The site considered here, on the methylaspartate mutase sigma subunit from Actinomycetes, poses a mixed chemical problem. Helices present aliphatic side chains beside histidine and arginine, while neighboring loops and strands expose backbone groups. A binder must cover the nonpolar surface without stranding the polar groups around it.

Target sequence: MTGTTGSGRGVLVLGVTASDAHSVANQLIAHRLRAEGYTVHNLGACTSIEEFARAVREHPETLAVVVGSLNGHAYDDLRPLPAARAAGELACPVVLGGNLSVGSHKDGGTEDRLRALGVDHVLTGLGDLVPLLHELERRAAAARAPRAG

Starting design, a 94-residue minibinder: SSVDKELVEDYKNEIKELIEFLSSDRKEYIEKAKDENLPKKERKKYKKKVKLSKKIIKRLKKLLKMDDKDPNYIEEISERLEDVADAAQPIFSN

Computed backbone of the complex, before any changes:
């Protein structure tokens, strides 16, 4: 069965909260996701939470916001996330990916802190990104399907 | 200084992540290139992706060997990484 949105697999907002060093992975990830059939609004490097929220307002059917951070500063970059979610500005899933070999300076406690900020999914590997998005697509499709009476 | 060292590590980490990302996709391309349930046209497409992804991964591994004590490292690695990204785009084309 093809996608339930009628034209493609869904809309993604993609960006990087950290330094210019992350910009190449950001571009290749955008290409990979477009090849998978997603419509990708790539905000690029040095993207603020406000900019992610603005993109979601402009594209209200956004399936997920995919955030990259490789430099270990994801927690600080994402500090505005709880306020944005409380204001209803980022209601869709937020997926954080990044440095798989090191992560931030802290160990497993870092993931708990990121989830407390409102990150819905913390990727342990970029190989997990596409399978996760397929699952989120299926959940979104199921939520829109009318129930048989 | 300390900012430059963080940026060097950021580039190295980005390159390692890209190698793993492409390597994961390449395993799938190899399987699809051998899949007798796919038309010959599709298997040929995946064979091309196997070859190109191998070349890109090799180039990325070569970037990890660059001298990170070279005063021009940041400028050179960023430019070469952009060149690799441009070369990689056809892997994801139809």
């Amino acid at each position: 069965m093809t996608g339930t949105t009628g034209s493609g697999r869904g809309v993604l907002v993609l960006g990087v909260t950290a330094s210019d060093a992350h910009s190449v992975a950001n571009q290749l990830i955008a290409h990979r996701l477009r090849a998978e059939g997603y419509t990708v609004h790539n905000l690029g490097a040095c993207t603020s939470i406000e900019e992610f929220a603005r993109a979601v307002r402009e594209h209200p059917e956004t399936l997920a916001v995919v955030v990259g951070s490789l430099n270990g500063h994801a927690y600080d970059d994402l500090r505005p996330l709880p306020a944005a979610r409380a204001a209803g500005e980022l209601a869709c899933p937020v997926v954080l990916g990044g440095n798989l070999s090191v992560g931030s300076h802290k160990d497993g406690g870092t993931e708990d802190r990121l989830r407390a900020l409102g990150v819905d999914h913390v990727l342990t590997g970029l190989g997990d990104l596409v399978p996760l998005l397929h699952e989120l697509e299926r959940r979104a499709a199921a939520a829109r399907a009318p129930r048989a009476g | 200084s300390s900012v430059d060292k963080e940026l060097v590590e950021d580039y190295k980490n980005e390159i390692k992540e890209l190698i793993e990302f492409l390597s994961s996709d390449r395993k799938e391309y190899i399987e699809k290139a051998k899949d007798e349930n796919l038309p010959k046209k599709e298997r040929k497409k995946y064979k091309k992706k196997v070859k190109l992804s191998k070349k890109i991964i090799k180039r990325l591994k070569k970037l990890l060997k660059m001298d990170d004590k070279d005063p021009n490292y940041i400028e050179e690695i960023s430019e070469r990484l952009e060149d690799v990204a441009d070369a990689a785009q056809p892997i994801f084309s139809n």

All structures and outcomes described here come from computation, not from experiment.

At the start, binder helix 1 makes most of the contacts: E14 hydrogen-bonds to the backbone of target V24 and A25, L18 and F21 cover nonpolar surface, and D25 forms a salt bridge with target R32. Helix 3 adds L81 and F92. Mutations always refer to the binder, and each step is made from and compared with the best design so far.

## Step 1: E17→Y

E17, in helix 1, lies against target G98 and N99. With tyrosine here, predicted binding is essentially unchanged, and the mutation is not kept. The ring reaches target A25, I29, L70 and G98, and binder F21 gains target L28, but the wider nonpolar contact brings no net benefit in this design.

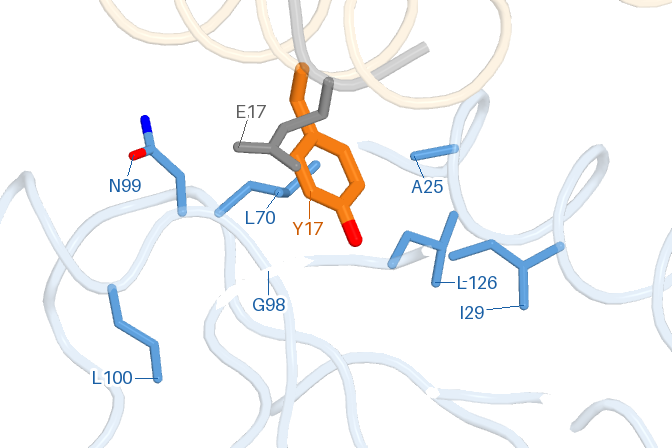
E17→Y with target A25, I29, L70, G98 and N99; in the close-ups the old side chain is gray, the new one orange and the target's residues blue. Here and below, any dashes link polar atoms that lie close in one sampled model; only those that persist from model to model count as bonds in the text.

## Step 2: D10→G

D10, earlier in helix 1, only grazes target S19, L70 and N71. Glycine is expected to enhance affinity and is carried forward. G10 itself makes little contact, but the backbones of binder L7 and Y11 now hydrogen-bond to target H22, and Y11 rests against that histidine. Removing the carboxylate side chain probably lets the helix settle closer to this loop.

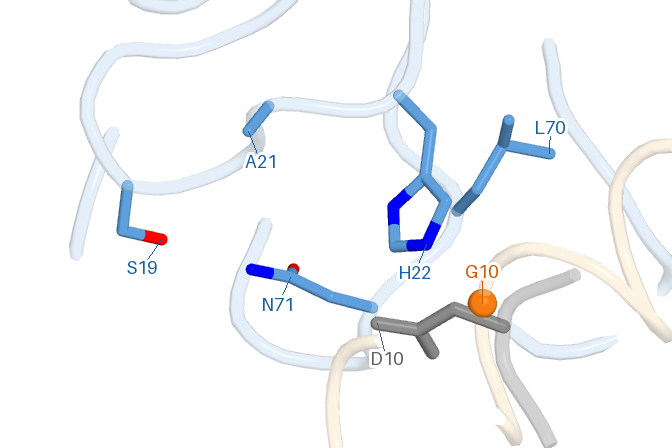
D10→G with target S19, H22, L70 and N71.

## Step 3: F92→V

F92, in helix 3, covers target L28, H31 and R32. The valine variant scores about level with the best design so far, and F92 stays. V92 keeps L28 and R32 but not H31, and binder E14 loses its contact with target H22. An aromatic ring thus appears dispensable here.

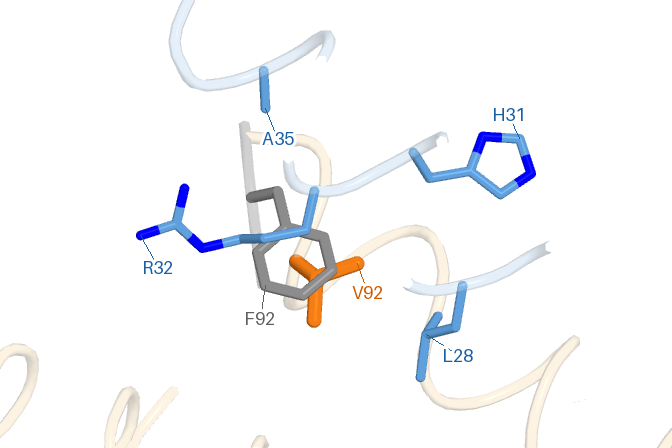
F92→V with target L28, H31 and R32.

## Step 4: A85→L

A85, in helix 3, sits just within reach of target V24 and L28. Leucine is computed to be strongly unfavorable and is dropped. The variant cannot be placed on the target with confidence, so no contacts explain why a nonpolar side chain fares poorly beside these nonpolar residues.

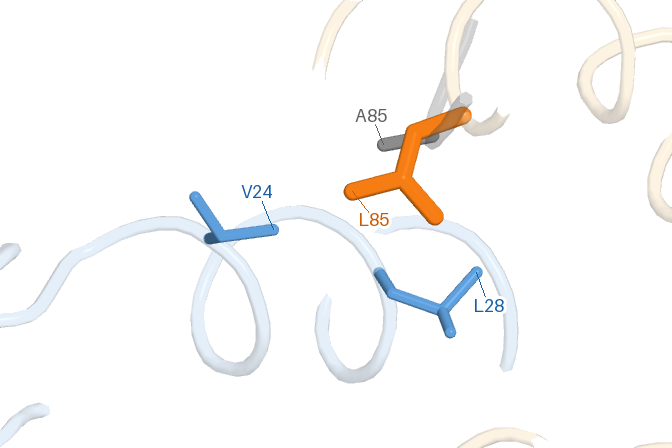
A85→L with target V24 and L28.

## Step 5: F92→I

Isoleucine replaces the F92 ring that lies on target L28, H31 and R32. Predicted binding is greatly reduced, and F92 is retained. No reliable complex emerges. Since the similarly β-branched valine is tolerated, neither branching nor loss of the ring accounts for the result.

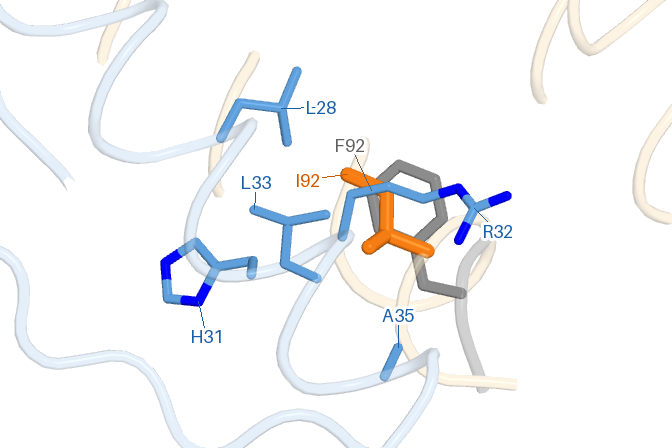
F92→I, laid onto the earlier design's pose, with target L28, H31, R32 and A35.

## Step 6: Y11→L

Y11, in helix 1, meets target H22 through both packing and a backbone hydrogen bond. The leucine variant scores far below the best design so far and is discarded. Its binding mode is uncertain. Leucine has the same backbone groups, so the loss may reflect a need for the ring, either against the histidine or within the binder's own fold.

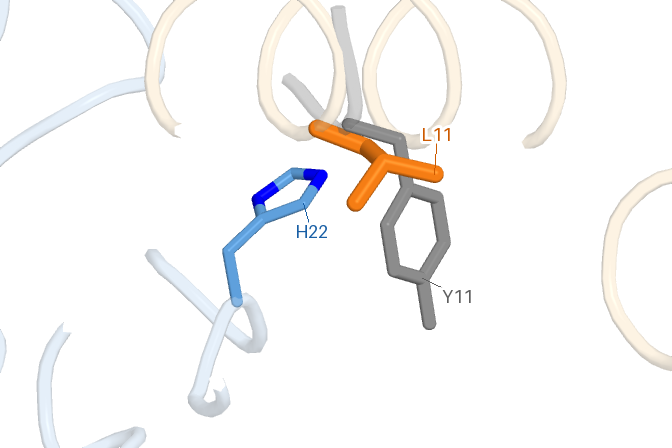
Y11→L, laid onto the earlier design's pose, with target H22.

## Step 7: K16→Y + F21→I + E82→D

In helix 1, K16 has no consistent target contact, whereas F21 lies against target I29, R32 and L126. E82, in helix 3, brushes target V24. The combination is expected to reduce affinity sharply and is not adopted. The model finds no dependable arrangement of the two chains. Loss of the well-packed F21 ring is a plausible cause, but the three effects cannot be separated.

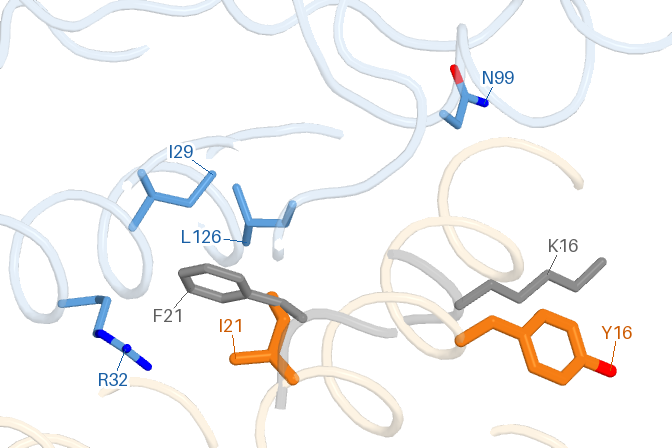
F21→I and K16→Y with target I29, R32, N99 and L126.

## Step 8: L18→Y

L18, in the middle of helix 1, fits against target A25 and L28. With tyrosine the modelled interaction gets much weaker, so leucine remains. No trustworthy pose is available to inspect, but a long, rigid ring with a polar tip may not fit so close to the target helix.

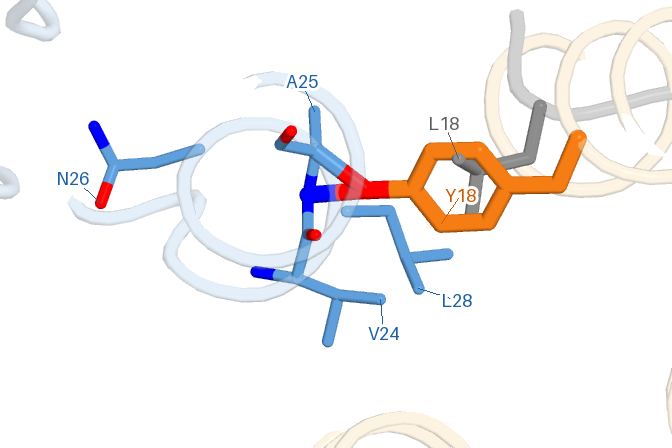
L18→Y with target V24, A25 and L28.

## Step 9: Q89→L

Q89, in helix 3, touches target H31 and hydrogen-bonds to it. Predicted binding is greatly improved by leucine, which is carried forward. L89 keeps the packing without the hydrogen bond, suggesting that a nonpolar surface suits this histidine ring better than an amide does.

Helix 1 also adjusts, which may contribute. Binder E17 and S24 gain hydrogen bonds to the backbone of target L126 and G127, respectively, while binder E14 loses contact with target H22.

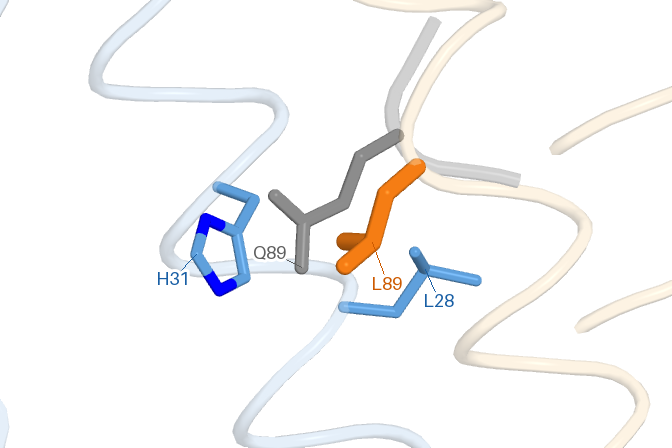
Q89→L with target L28 and H31.

## Step 10: E17→Y + L18→I + A85→Y

E17 now contacts target G98 and L126 and hydrogen-bonds to the L126 backbone. L18 lies on target A25 and L28, and A85 is only marginally near target V24 and L28. The triple variant scores above the best design so far, and all three mutations are carried forward.

Y17 spreads over target L70, G97, G98 and L126 and hydrogen-bonds to the G98 backbone. I18 adds target V24. Y85 covers target Q27, L28 and H31, with a hydrogen bond to H31. Elsewhere, binder E14 regains target H22 and bonds to the backbone of target S23, and binder F21 reaches target L28, while binder S24 loses its hold on target G127.

Both tyrosines combine packing with hydrogen bonding, which plausibly suits this mixed surface, but no single mutation can be credited. Tyrosine at 17 was neutral on its own in step 1.

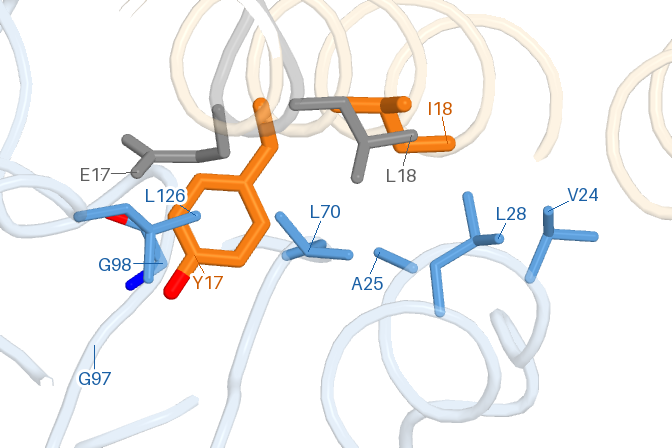
E17→Y and L18→I with target V24, A25, L28, L70, G97, G98 and L126.

## Step 11: Y17→F

This mutation removes only the hydroxyl from Y17, which packs against target L70, G97, G98 and L126 and bonds to the G98 backbone. The change is computed to be unfavorable, and tyrosine stays. F17 shifts toward target A25 and I29 and lacks the hydrogen bond, while binder E20 loses its contacts with target G125 and L126. In this design the hydroxyl appears to anchor the ring against the strand.

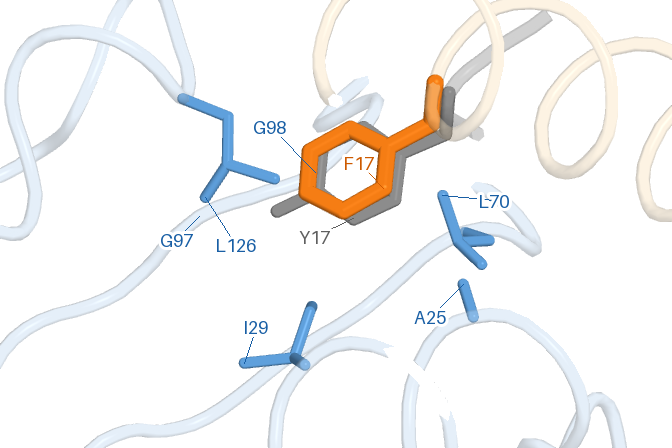
Y17→F with target A25, I29, L70, G97, G98 and L126.

## Step 12: Y17→K

Lysine replaces the same tyrosine, which spans target L70, G97, G98 and L126. The modelled interaction gets far weaker, and Y17 is again retained. K17 touches only G98 and L126, with no hydrogen bond. Binder N13 loses its bond to target N99, and binder F21 and E28 lose their packing and salt bridge, respectively, with target R32. A flexible cation probably fills this largely nonpolar patch poorly, loosening the helix on both sides.

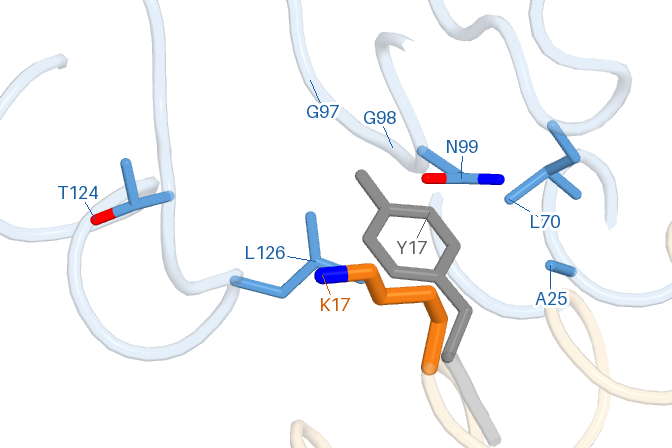
Y17→K with target L70, G97, G98, N99 and L126.

## Step 13: G10→N + E14→D + Y85→H

G10 is in slight contact with target H22 and L70. E14 packs against target H22, V24, A25 and L70 and hydrogen-bonds to the backbone of target S23, V24 and A25. Y85 covers target Q27, L28 and H31, bonding to H31. Together the mutations are expected to reduce affinity, and none is kept.

N10 makes only glancing contacts. The shorter D14 keeps the backbone bonds to V24 and A25 and bonds to S23, but no longer packs against H22 or A25. H85 hydrogen-bonds to both Q27 and H31. Binder Y11 loses its bond to target H22, and binder E20 loses target G125 and L126. Poorer seating of helix 1 may outweigh the new polar contacts, though the responsible mutation is not isolated.

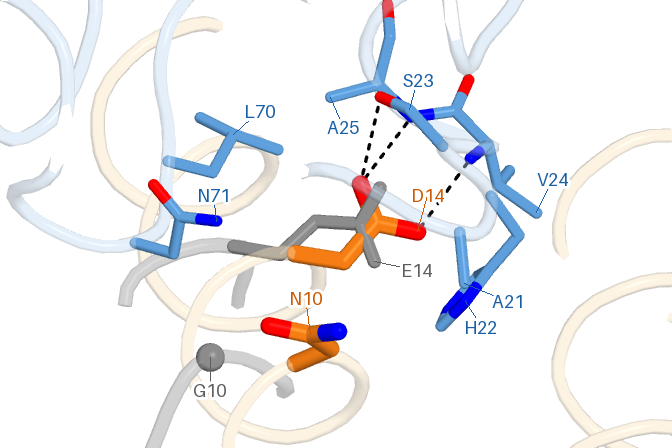
E14→D and G10→N with target H22, S23, V24, A25, L70 and N71.

## Step 14: F21→V + S24→T + F92→L

F21 contacts target L28, I29, R32 and L126, S24 skims target G127, and F92 lies on target H31 and R32. Predicted binding is severely reduced, and the set is rejected. The complex is too uncertain to yield contacts. As in step 7, F21 gives way to a smaller β-branched residue, but position 92 is also sensitive, so the cause remains open.

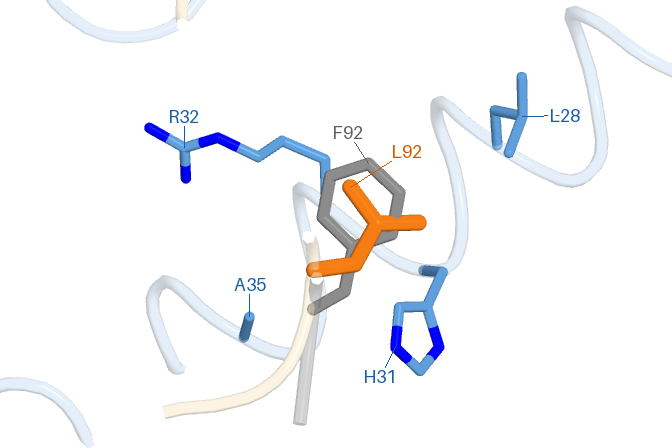
F92→L with target L28, H31, R32 and A35.

## Step 15: E82→L

E82 lies at the edge of the interface, scarcely reaching target V24. The leucine variant scores below the best design so far and is not kept. L82 is just as peripheral, so the contacts do not explain the decline, although exposing a nonpolar side chain without new packing could be costly.

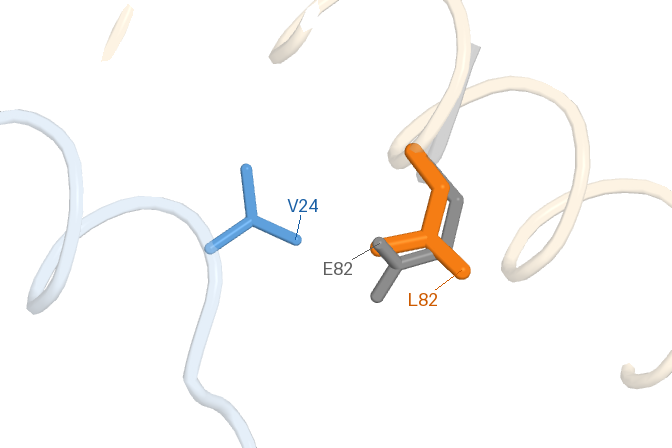
E82→L with target V24.

## The resulting design

The best design overall comes from step 10 and carries D10→G + E17→Y + L18→I + A85→Y + Q89→L. Its predicted binding is far better than that of the starting design, and its interface is modelled with confidence.

Final sequence: SSVDKELVEGYKNEIKYIIEFLSSDRKEYIEKAKDENLPKKERKKYKKKVKLSKKIIKRLKKLLKMDDKDPNYIEEISERLEDVYDAALPIFSN

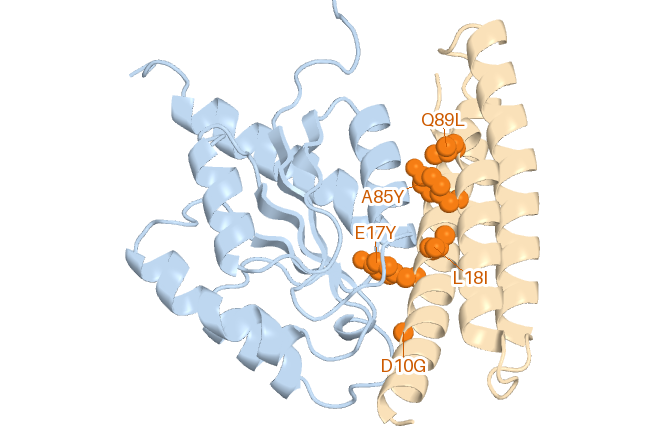
The final complex, with the target pale blue, the binder pale orange and the side chains that differ from the start as orange spheres.

## What the target wants from a binder

The predictions favor an interface carried mainly by binder helix 1. At the target H22 loop, they favor glycine over aspartate at binder position 10 and tyrosine over leucine at 11. Binder E14 caps the backbone of target S23 to A25, and position 17 is best served by a tyrosine that covers target L70 and L126 while bonding to the G98 backbone. Position 18 suits leucine or isoleucine against target A25 and L28. Binder F21 spans target L28, I29, R32 and L126, while binder D25 and E28, neither of them varied, pair with target R32.

On helix 3, the predictions favor surrounding target H31 with leucine at 89, phenylalanine at 92 and tyrosine at 85, the last supported only in combination. Valine at 92 is tolerated in an earlier design.

They disfavor lysine and, less strongly, phenylalanine at 17, as well as tyrosine at 18, leucine at 82 or 85, and isoleucine at 92. Shortening E14 or shrinking F21 also looks risky, though both changes occur only alongside other mutations.